The binder covers a mostly helical surface of a STAS domain-containing protein from Alphaproteobacteria, where a helix near the start of the chain lies beside one from the middle. It is an antibody Fv, with its heavy and light chains each numbered sequentially. All the structures and binding outcomes here come from computation, and none has been measured.

The target sequence is: MAFSGPATIPHVADAWTRLSAAIAGGGDLIVDVSEISGADLSFVQLLESARASCARQGGTVRLAQPAEGALRDVLERGGFLDGADAERLQFWTHAGVAQ

The starting binder is: VH: EVQLVESGGNLVQPGGSLRLSCEVSGFDISDYWMSWVRQAPGQGLEWLSIIYLLGSADYAESVKDRFTISRPDSKNTLYLQMNSLRAEDTGTYFCARFKIEGGNGMDVWGQGTTVTVSS VL: DIQMTQSPSSLSASVGDRVTITCQASQDVDNYVNWYQQKPGKAPKLLIYGASTLHTGVSSKFSGSGSGTHFTLTISSLQPEDIATYYCQQIDTVPLSFGGGTKVEIK

Backbone model:
Amino acid sequence: MAFSGPATIPHVADAWTRLSAAIAGGGDLIVDVSEISGADLSFVQLLESARASCARQGGTVRLAQPAEGALRDVLERGGFLDGADAERLQFWTHAGVAQ
Amino acid sequence: EVQLVESGGNLVQPGGSLRLSCEVSGFDISDYWMSWVRQAPGQGLEWLSIIYLLGSADYAESVKDRFTISRPDSKNTLYLQMNSLRAEDTGTYFCARFKIEGGNGMDVWGQGTTVTVSS
Amino acid sequence: DIQMTQSPSSLSASVGDRVTITCQASQDVDNYVNWYQQKPGKAPKLLIYGASTLHTGVSSKFSGSGSGTHFTLTISSLQPEDIATYYCQQIDTVPLSFGGGTKVEIK
């Protein structure tokens, strides 16, 4: 599934609806964020919540590509990458695992 | 019935600390964003903070690094830890539910708790 | 940060008057503006979200309009129970700033 345009507070409701529907099947989900034009902490928390929810159902959520641009900036400013566990780093940056 | 009840407001000296509580009933706090808003005597509303679904938070610059919003999962209660208090922190502190469905705003408010920072 | 400039800061009108309050954003916030009513000694109450959508249970005497940088709240027929301070808030970008408020009184 893909997101485009602003991924910020006023857009979280639609994003959550789409993610919830996609997770309902209990399978694996690939999220493409390459076309977003802006991001904030609300969207980072939304994707983290979706990852946790999907894992409880025995599935996975992955990014199609490492986080870049505005999303990467939010992750760095928010301290999500500094001292993060391997699972979080792998999710956001595809790092921390032999590839 | 949905209800928010703030408590912990008190008189405190400059440089002191105070912890505000917001007890929530009628909904699961983990399903919503929550905010603190304050109002100095005779003044307007000032947004202070918002906490997202998994505990990450944003703050107004005026309180960043001095205030901490939190909600431990097991208590259905929102907290505001206020450190290094200043006279300009005097006011009524409201907690509010921020509805995320439909892109809404602060749809439920508590009645507020009063903080006075004075020598 | 986005500043929300409300005008007027106060107004006094007669019962039955149509009242209009304006809010100017320092940058484009689309329609992501809410309006709140705060009666003396009470908590704020959400009136309008998304610039123009009436919150559940709010009287249709209240209406909102605008997009981009200019927004209005209208009270179609002012009554004594409408004595309050009214606030706009943008929710486009943190900090989720409020306007300075408009105090509405009856002559």

At the outset, heavy CDR-H2 lies along the target from L41 to S49, light Y32 and L96 meet I9 to H11, and heavy W33 reaches both helices. Each step makes one or two replacements in the parent sequence, meaning the best design so far, and is judged against it.

Is heavy L54->F predicted to be favourable for binding? No, it is strongly unfavourable. The leucine rests against target E48 and S49 while its backbone hydrogen bonds to Q45. With phenylalanine the complex cannot be modelled reliably, perhaps because a rigid ring fits this helix surface poorly.

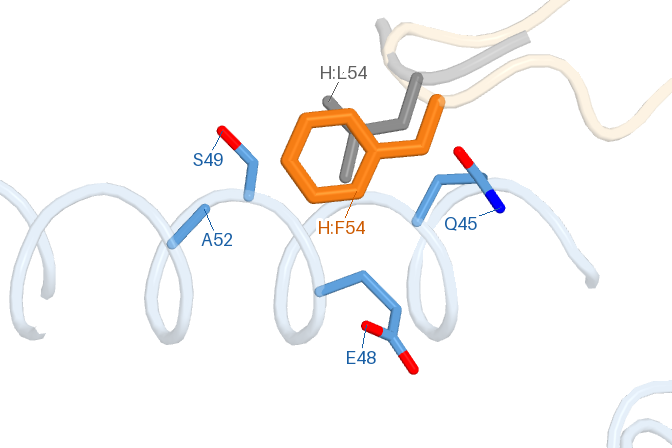
Heavy L54->F near target Q45, E48, S49 and A52, with the old side chain gray, the new one orange and the target's residues blue. Dashes in these pictures mark polar contacts in a single prediction; some don't hold up in repeat predictions, and the text doesn't count them.

Is predicted binding lower or higher after heavy G103->L? Lower. This CDR-H3 glycine only grazes target A13, and the leucine variant has no dependable placement. The loop may need glycine's small size or backbone freedom.

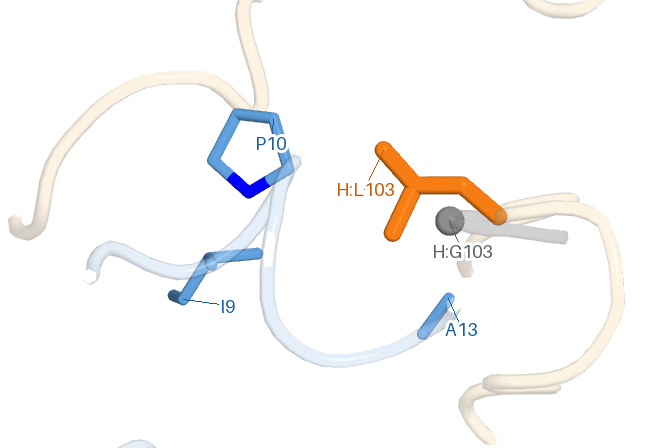
Heavy G103->L near target I9, P10 and A13.

Is light D92->Y likely to harm binding? Yes, the predicted loss is large. The aspartate, in CDR-L3, just brushes target T8 and P10, and tyrosine leaves the binding mode uncertain. Such faint contacts explain little, though a large ring could crowd this edge.

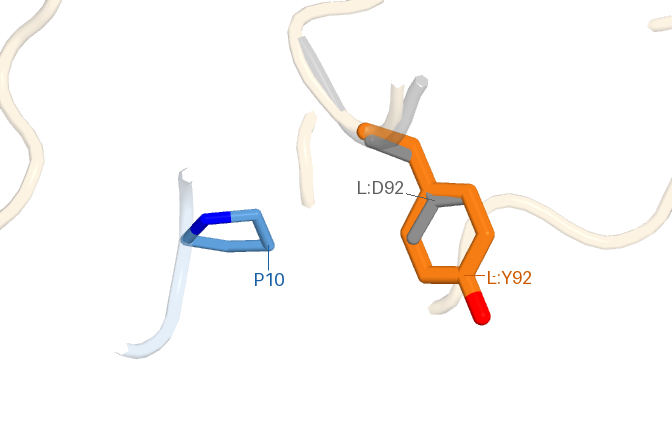
Light D92->Y beside target P10, with the variant laid onto the parent's pose.

Does heavy G103->R look favourable in the model? No, it is unfavourable. A long, charged side chain replaces the glycine beside target A13, and again no convincing complex emerges. Since leucine and arginine both do worse, size or loop shape seems a likelier cause than charge.

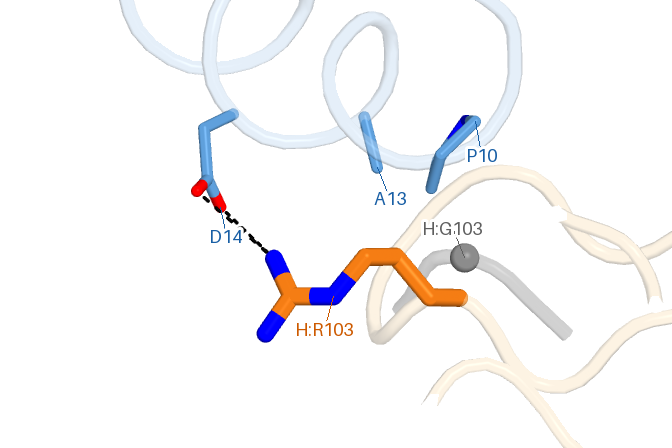
Heavy G103->R near target P10, A13 and D14.

Does computed binding fall or rise with light Y32->L? It falls sharply. The CDR-L1 tyrosine lies against target P10 and H11, whereas the leucine variant cannot be placed with confidence. Aromatic rings stack well on proline, and leucine probably cannot supply the same flat face.

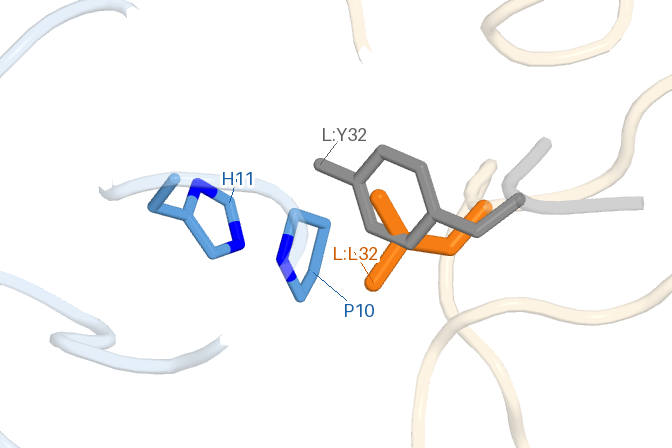
Light Y32->L beside target P10 and H11.

Is heavy Y52->N expected to hurt binding? Yes, severely. This CDR-H2 tyrosine spans target L41, S42 and Q45, and with asparagine the model settles on no trustworthy arrangement. A short polar side chain would presumably leave much of that patch uncovered.

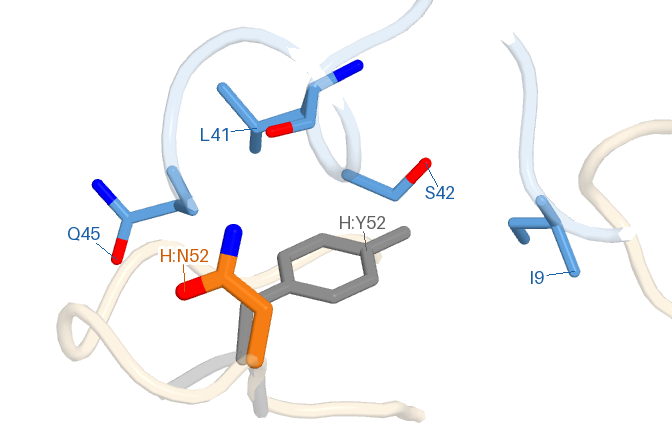
Heavy Y52->N, laid onto the parent's pose, among target I9, L41, S42 and Q45.

Is heavy L54->R favourable or unfavourable for predicted binding? Favourable, and it enters the parent sequence. Arginine keeps leucine's backbone hydrogen bond to target Q45 and its contacts with E48 and S49, and now packs against Q45 too. Its flexible stem may follow the helix in a way phenylalanine cannot. The gain comes despite the like charge of target R56 nearby, and no salt bridge to E48 appears.

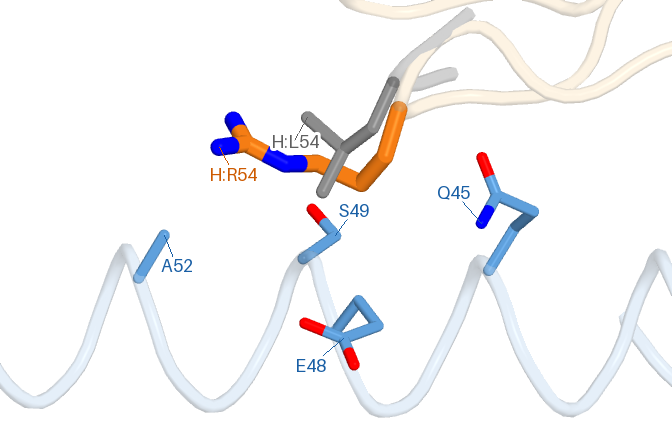
Heavy L54->R near target Q45, E48, S49 and A52.

Is modelled binding lower or higher after heavy S56->N? Much lower. The serine nestles against target Q45, hydrogen bonding through both backbone and side chain. Asparagine can also form hydrogen bonds, yet it yields no reliable complex, which suggests that space here is tight.

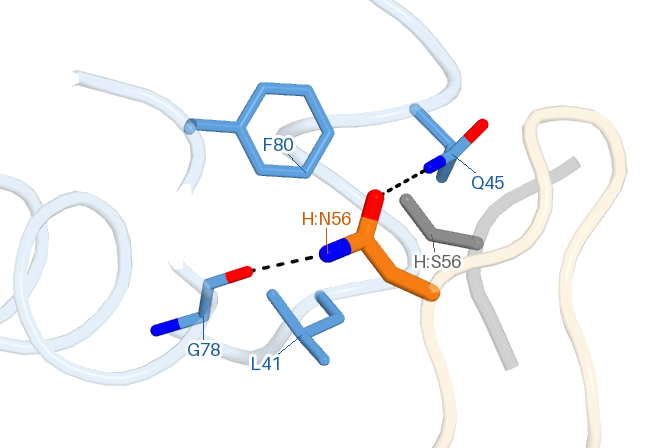
Heavy S56->N near target L41, Q45, G78 and F80.

Is heavy S56->A / light I91->L likely to be harmful? No, it is predicted to help, and both replacements are carried forward. Alanine gives up serine's side-chain hydrogen bond to target Q45 but keeps the backbone bond and the packing. The light leucine, like the isoleucine before it, only skims target I9 and P10. Elsewhere, heavy I100 gains contact with target V12, and heavy N104 loses a hydrogen bond to the backbone of P10. Neither replacement can take the credit alone, but heavy 56 appears to need smallness more than a hydroxyl.

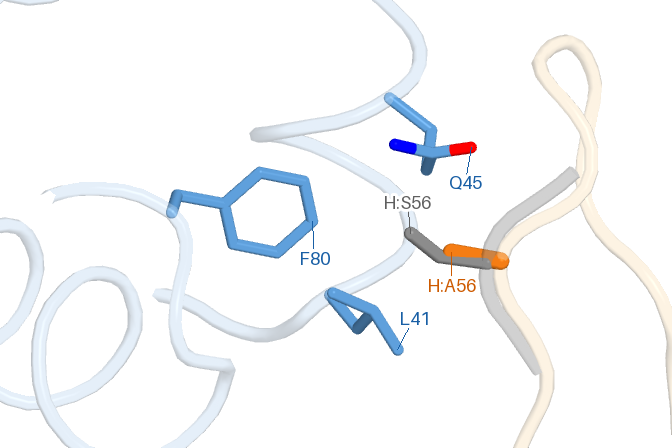
Heavy S56->A near target L41, Q45 and F80.

Does the prediction favour heavy A57->V / light L91->T? No, it is heavily against the pair. Heavy A57 has only a glancing contact with target L41, as light L91 does with I9 and P10, and the variant's position on the target is unresolved. Valine adds bulk and threonine adds polarity, but the contacts do not reveal which matters.

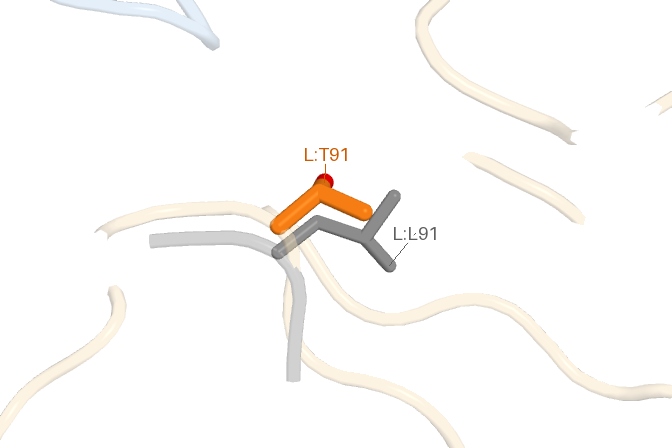
Light L91->T, with no target residue close enough to be drawn.

Does heavy W33->F lower or raise predicted binding? It raises it, and joins the parent sequence. In CDR-H1, tryptophan touches target I9, V12 and S42. Phenylalanine keeps the last two, while heavy F98 gains a contact with I9. The smaller ring may let neighbouring side chains settle better around this largely nonpolar patch.

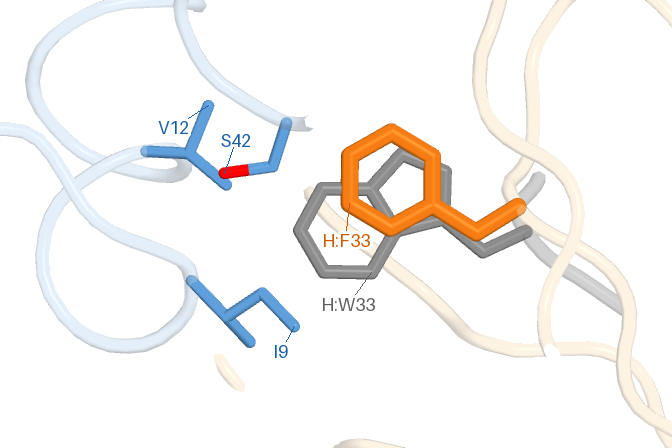
Heavy W33->F among target I9, V12 and S42.

Is light D92->N expected to damage binding? No, it looks neutral, and the parent sequence keeps aspartate. Both residues sit at the fringe of target P10, and light Y32 picks up a contact with H11 in the variant. Given the tyrosine result, shape seems to count for more here than negative charge.

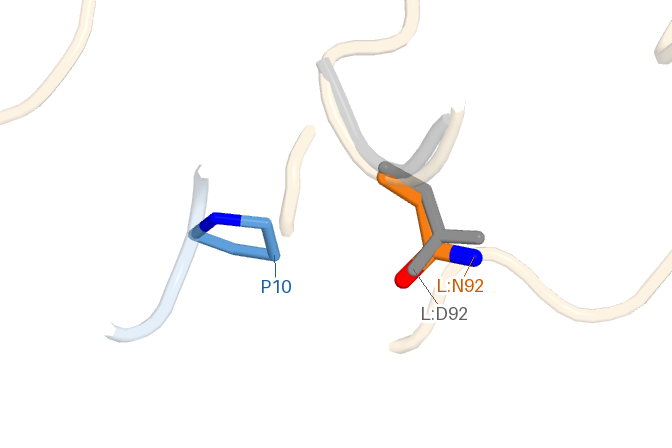
Light D92->N beside target P10.

How does heavy R54->N / light L96->N fare in the prediction? It is very unfavourable. Heavy R54 lies along target Q45, E48 and S49, and light L96 rests on I9. With two asparagines, no credible binding mode is found. Shorter, polar side chains could weaken the packing on both helices, though either replacement might be responsible.

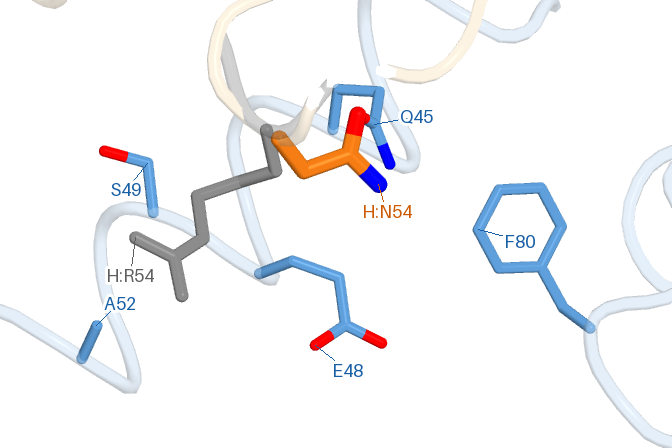
Heavy R54->N, laid onto the parent's pose, near target Q45, E48, S49, A52 and F80.

Is computed binding lower or higher after heavy I100->M? Essentially the same, so isoleucine stays. In CDR-H3 it meets target V12 and W16, while methionine keeps only W16, and heavy R54 also stops packing against Q45. This position seems to allow some variation in hydrophobic shape.

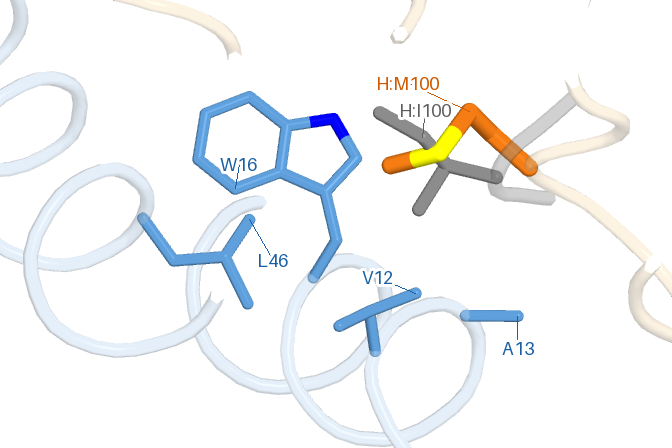
Heavy I100->M near target V12, A13, W16 and L46.

Is heavy D58->R / light D92->P likely to harm binding? Yes, greatly, according to the model. The aspartates make only marginal contact, the heavy one with target L41 and the light one with P10, and the variant cannot be positioned reliably. Arginine reverses a charge and proline could distort CDR-L3, but the contacts do not settle the cause.

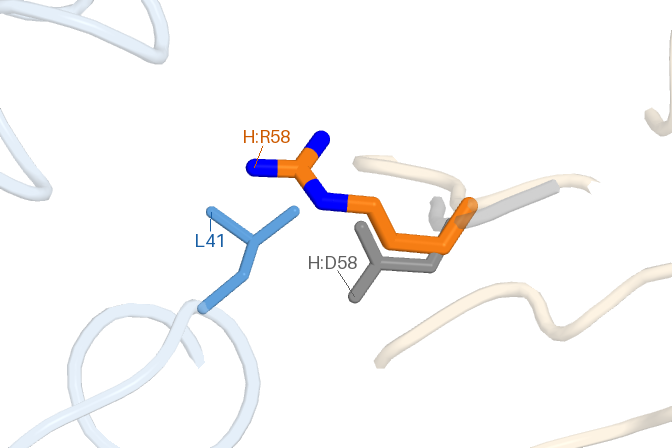
Heavy D58->R beside target L41.

Is heavy Y52->I / light V94->M predicted to be favourable? No, it is far worse than the parent sequence. Heavy Y52 now covers target I9 as well as L41, S42 and Q45, while light V94 scarcely reaches I9. The variant gives no well-defined complex. Losing the broad ring is a plausible cause, given the earlier asparagine result, although methionine may contribute.

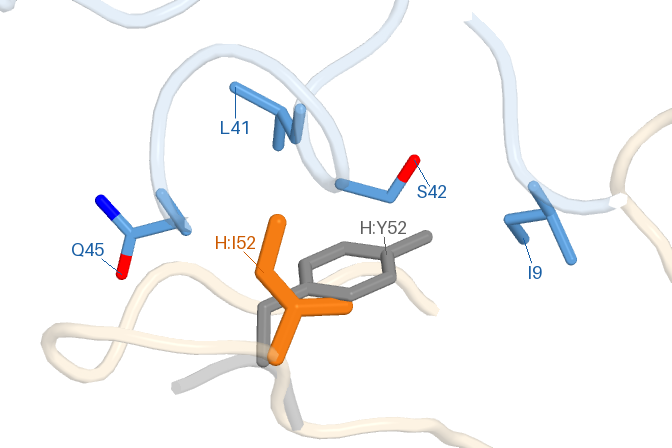
Heavy Y52->I, laid onto the parent's pose, among target I9, L41, S42 and Q45.

Does modelled binding go down or up with heavy F33->Q / light Y32->V? It goes a long way down. Heavy F33 sits against target V12 and S42, and light Y32 against P10. Without these two rings, the model cannot say where the binder sits. Leucine alone at light 32 already fared badly, so this step does not isolate the cost of glutamine.

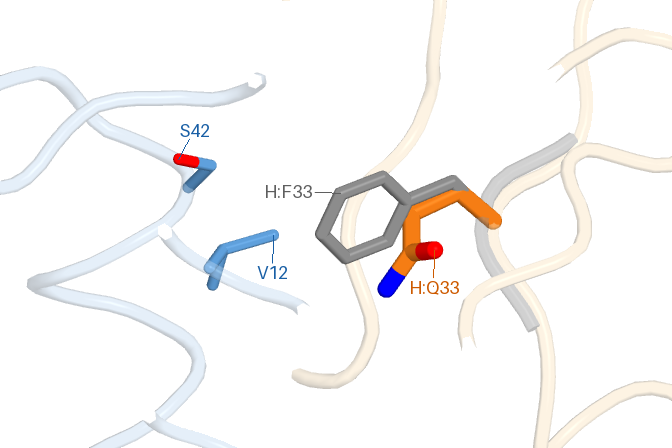
Heavy F33->Q, laid onto the parent's pose, beside target V12 and S42.

The best design overall carries heavy W33->F / L54->R / S56->A and light I91->L. It is predicted to bind far better than the starting design, although confidence in its modelled interface is only moderate.

Its sequence is: VH: EVQLVESGGNLVQPGGSLRLSCEVSGFDISDYFMSWVRQAPGQGLEWLSIIYLRGAADYAESVKDRFTISRPDSKNTLYLQMNSLRAEDTGTYFCARFKIEGGNGMDVWGQGTTVTVSS VL: DIQMTQSPSSLSASVGDRVTITCQASQDVDNYVNWYQQKPGKAPKLLIYGASTLHTGVSSKFSGSGSGTHFTLTISSLQPEDIATYYCQQLDTVPLSFGGGTKVEIK

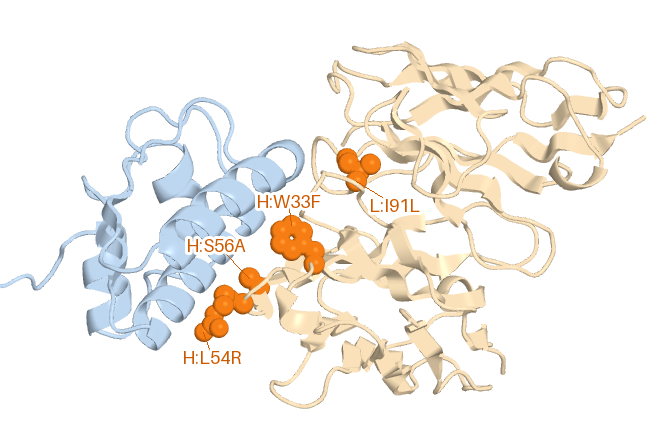
The whole final complex, with the target pale blue, the binder pale orange and the side chains that differ from the start as orange spheres.

For this target, the predictions favour aromatic and aliphatic packing across both helices, along with backbone hydrogen bonds from heavy 54, 55 and 56 to target Q45. They prefer tyrosine at heavy 52 over target I9, L41, S42 and Q45, phenylalanine at heavy 33 against V12 and S42, and tyrosine at light 32 on P10. Heavy 54 does best with a long, flexible arginine along target E48 and S49, and heavy 56 with a small residue. Heavy F98 and light L96 cover target I9, heavy L53 meets L46 and S49, and either isoleucine or methionine at heavy 100 serves against W16.

The predictions argue against removing the rings at heavy 52 and light 32, placing phenylalanine at heavy 54 or asparagine at heavy 56, and adding bulk at heavy G103 or light D92. Those last two hardly touch the target, so a faint contact should not be taken as a sign of room to spare.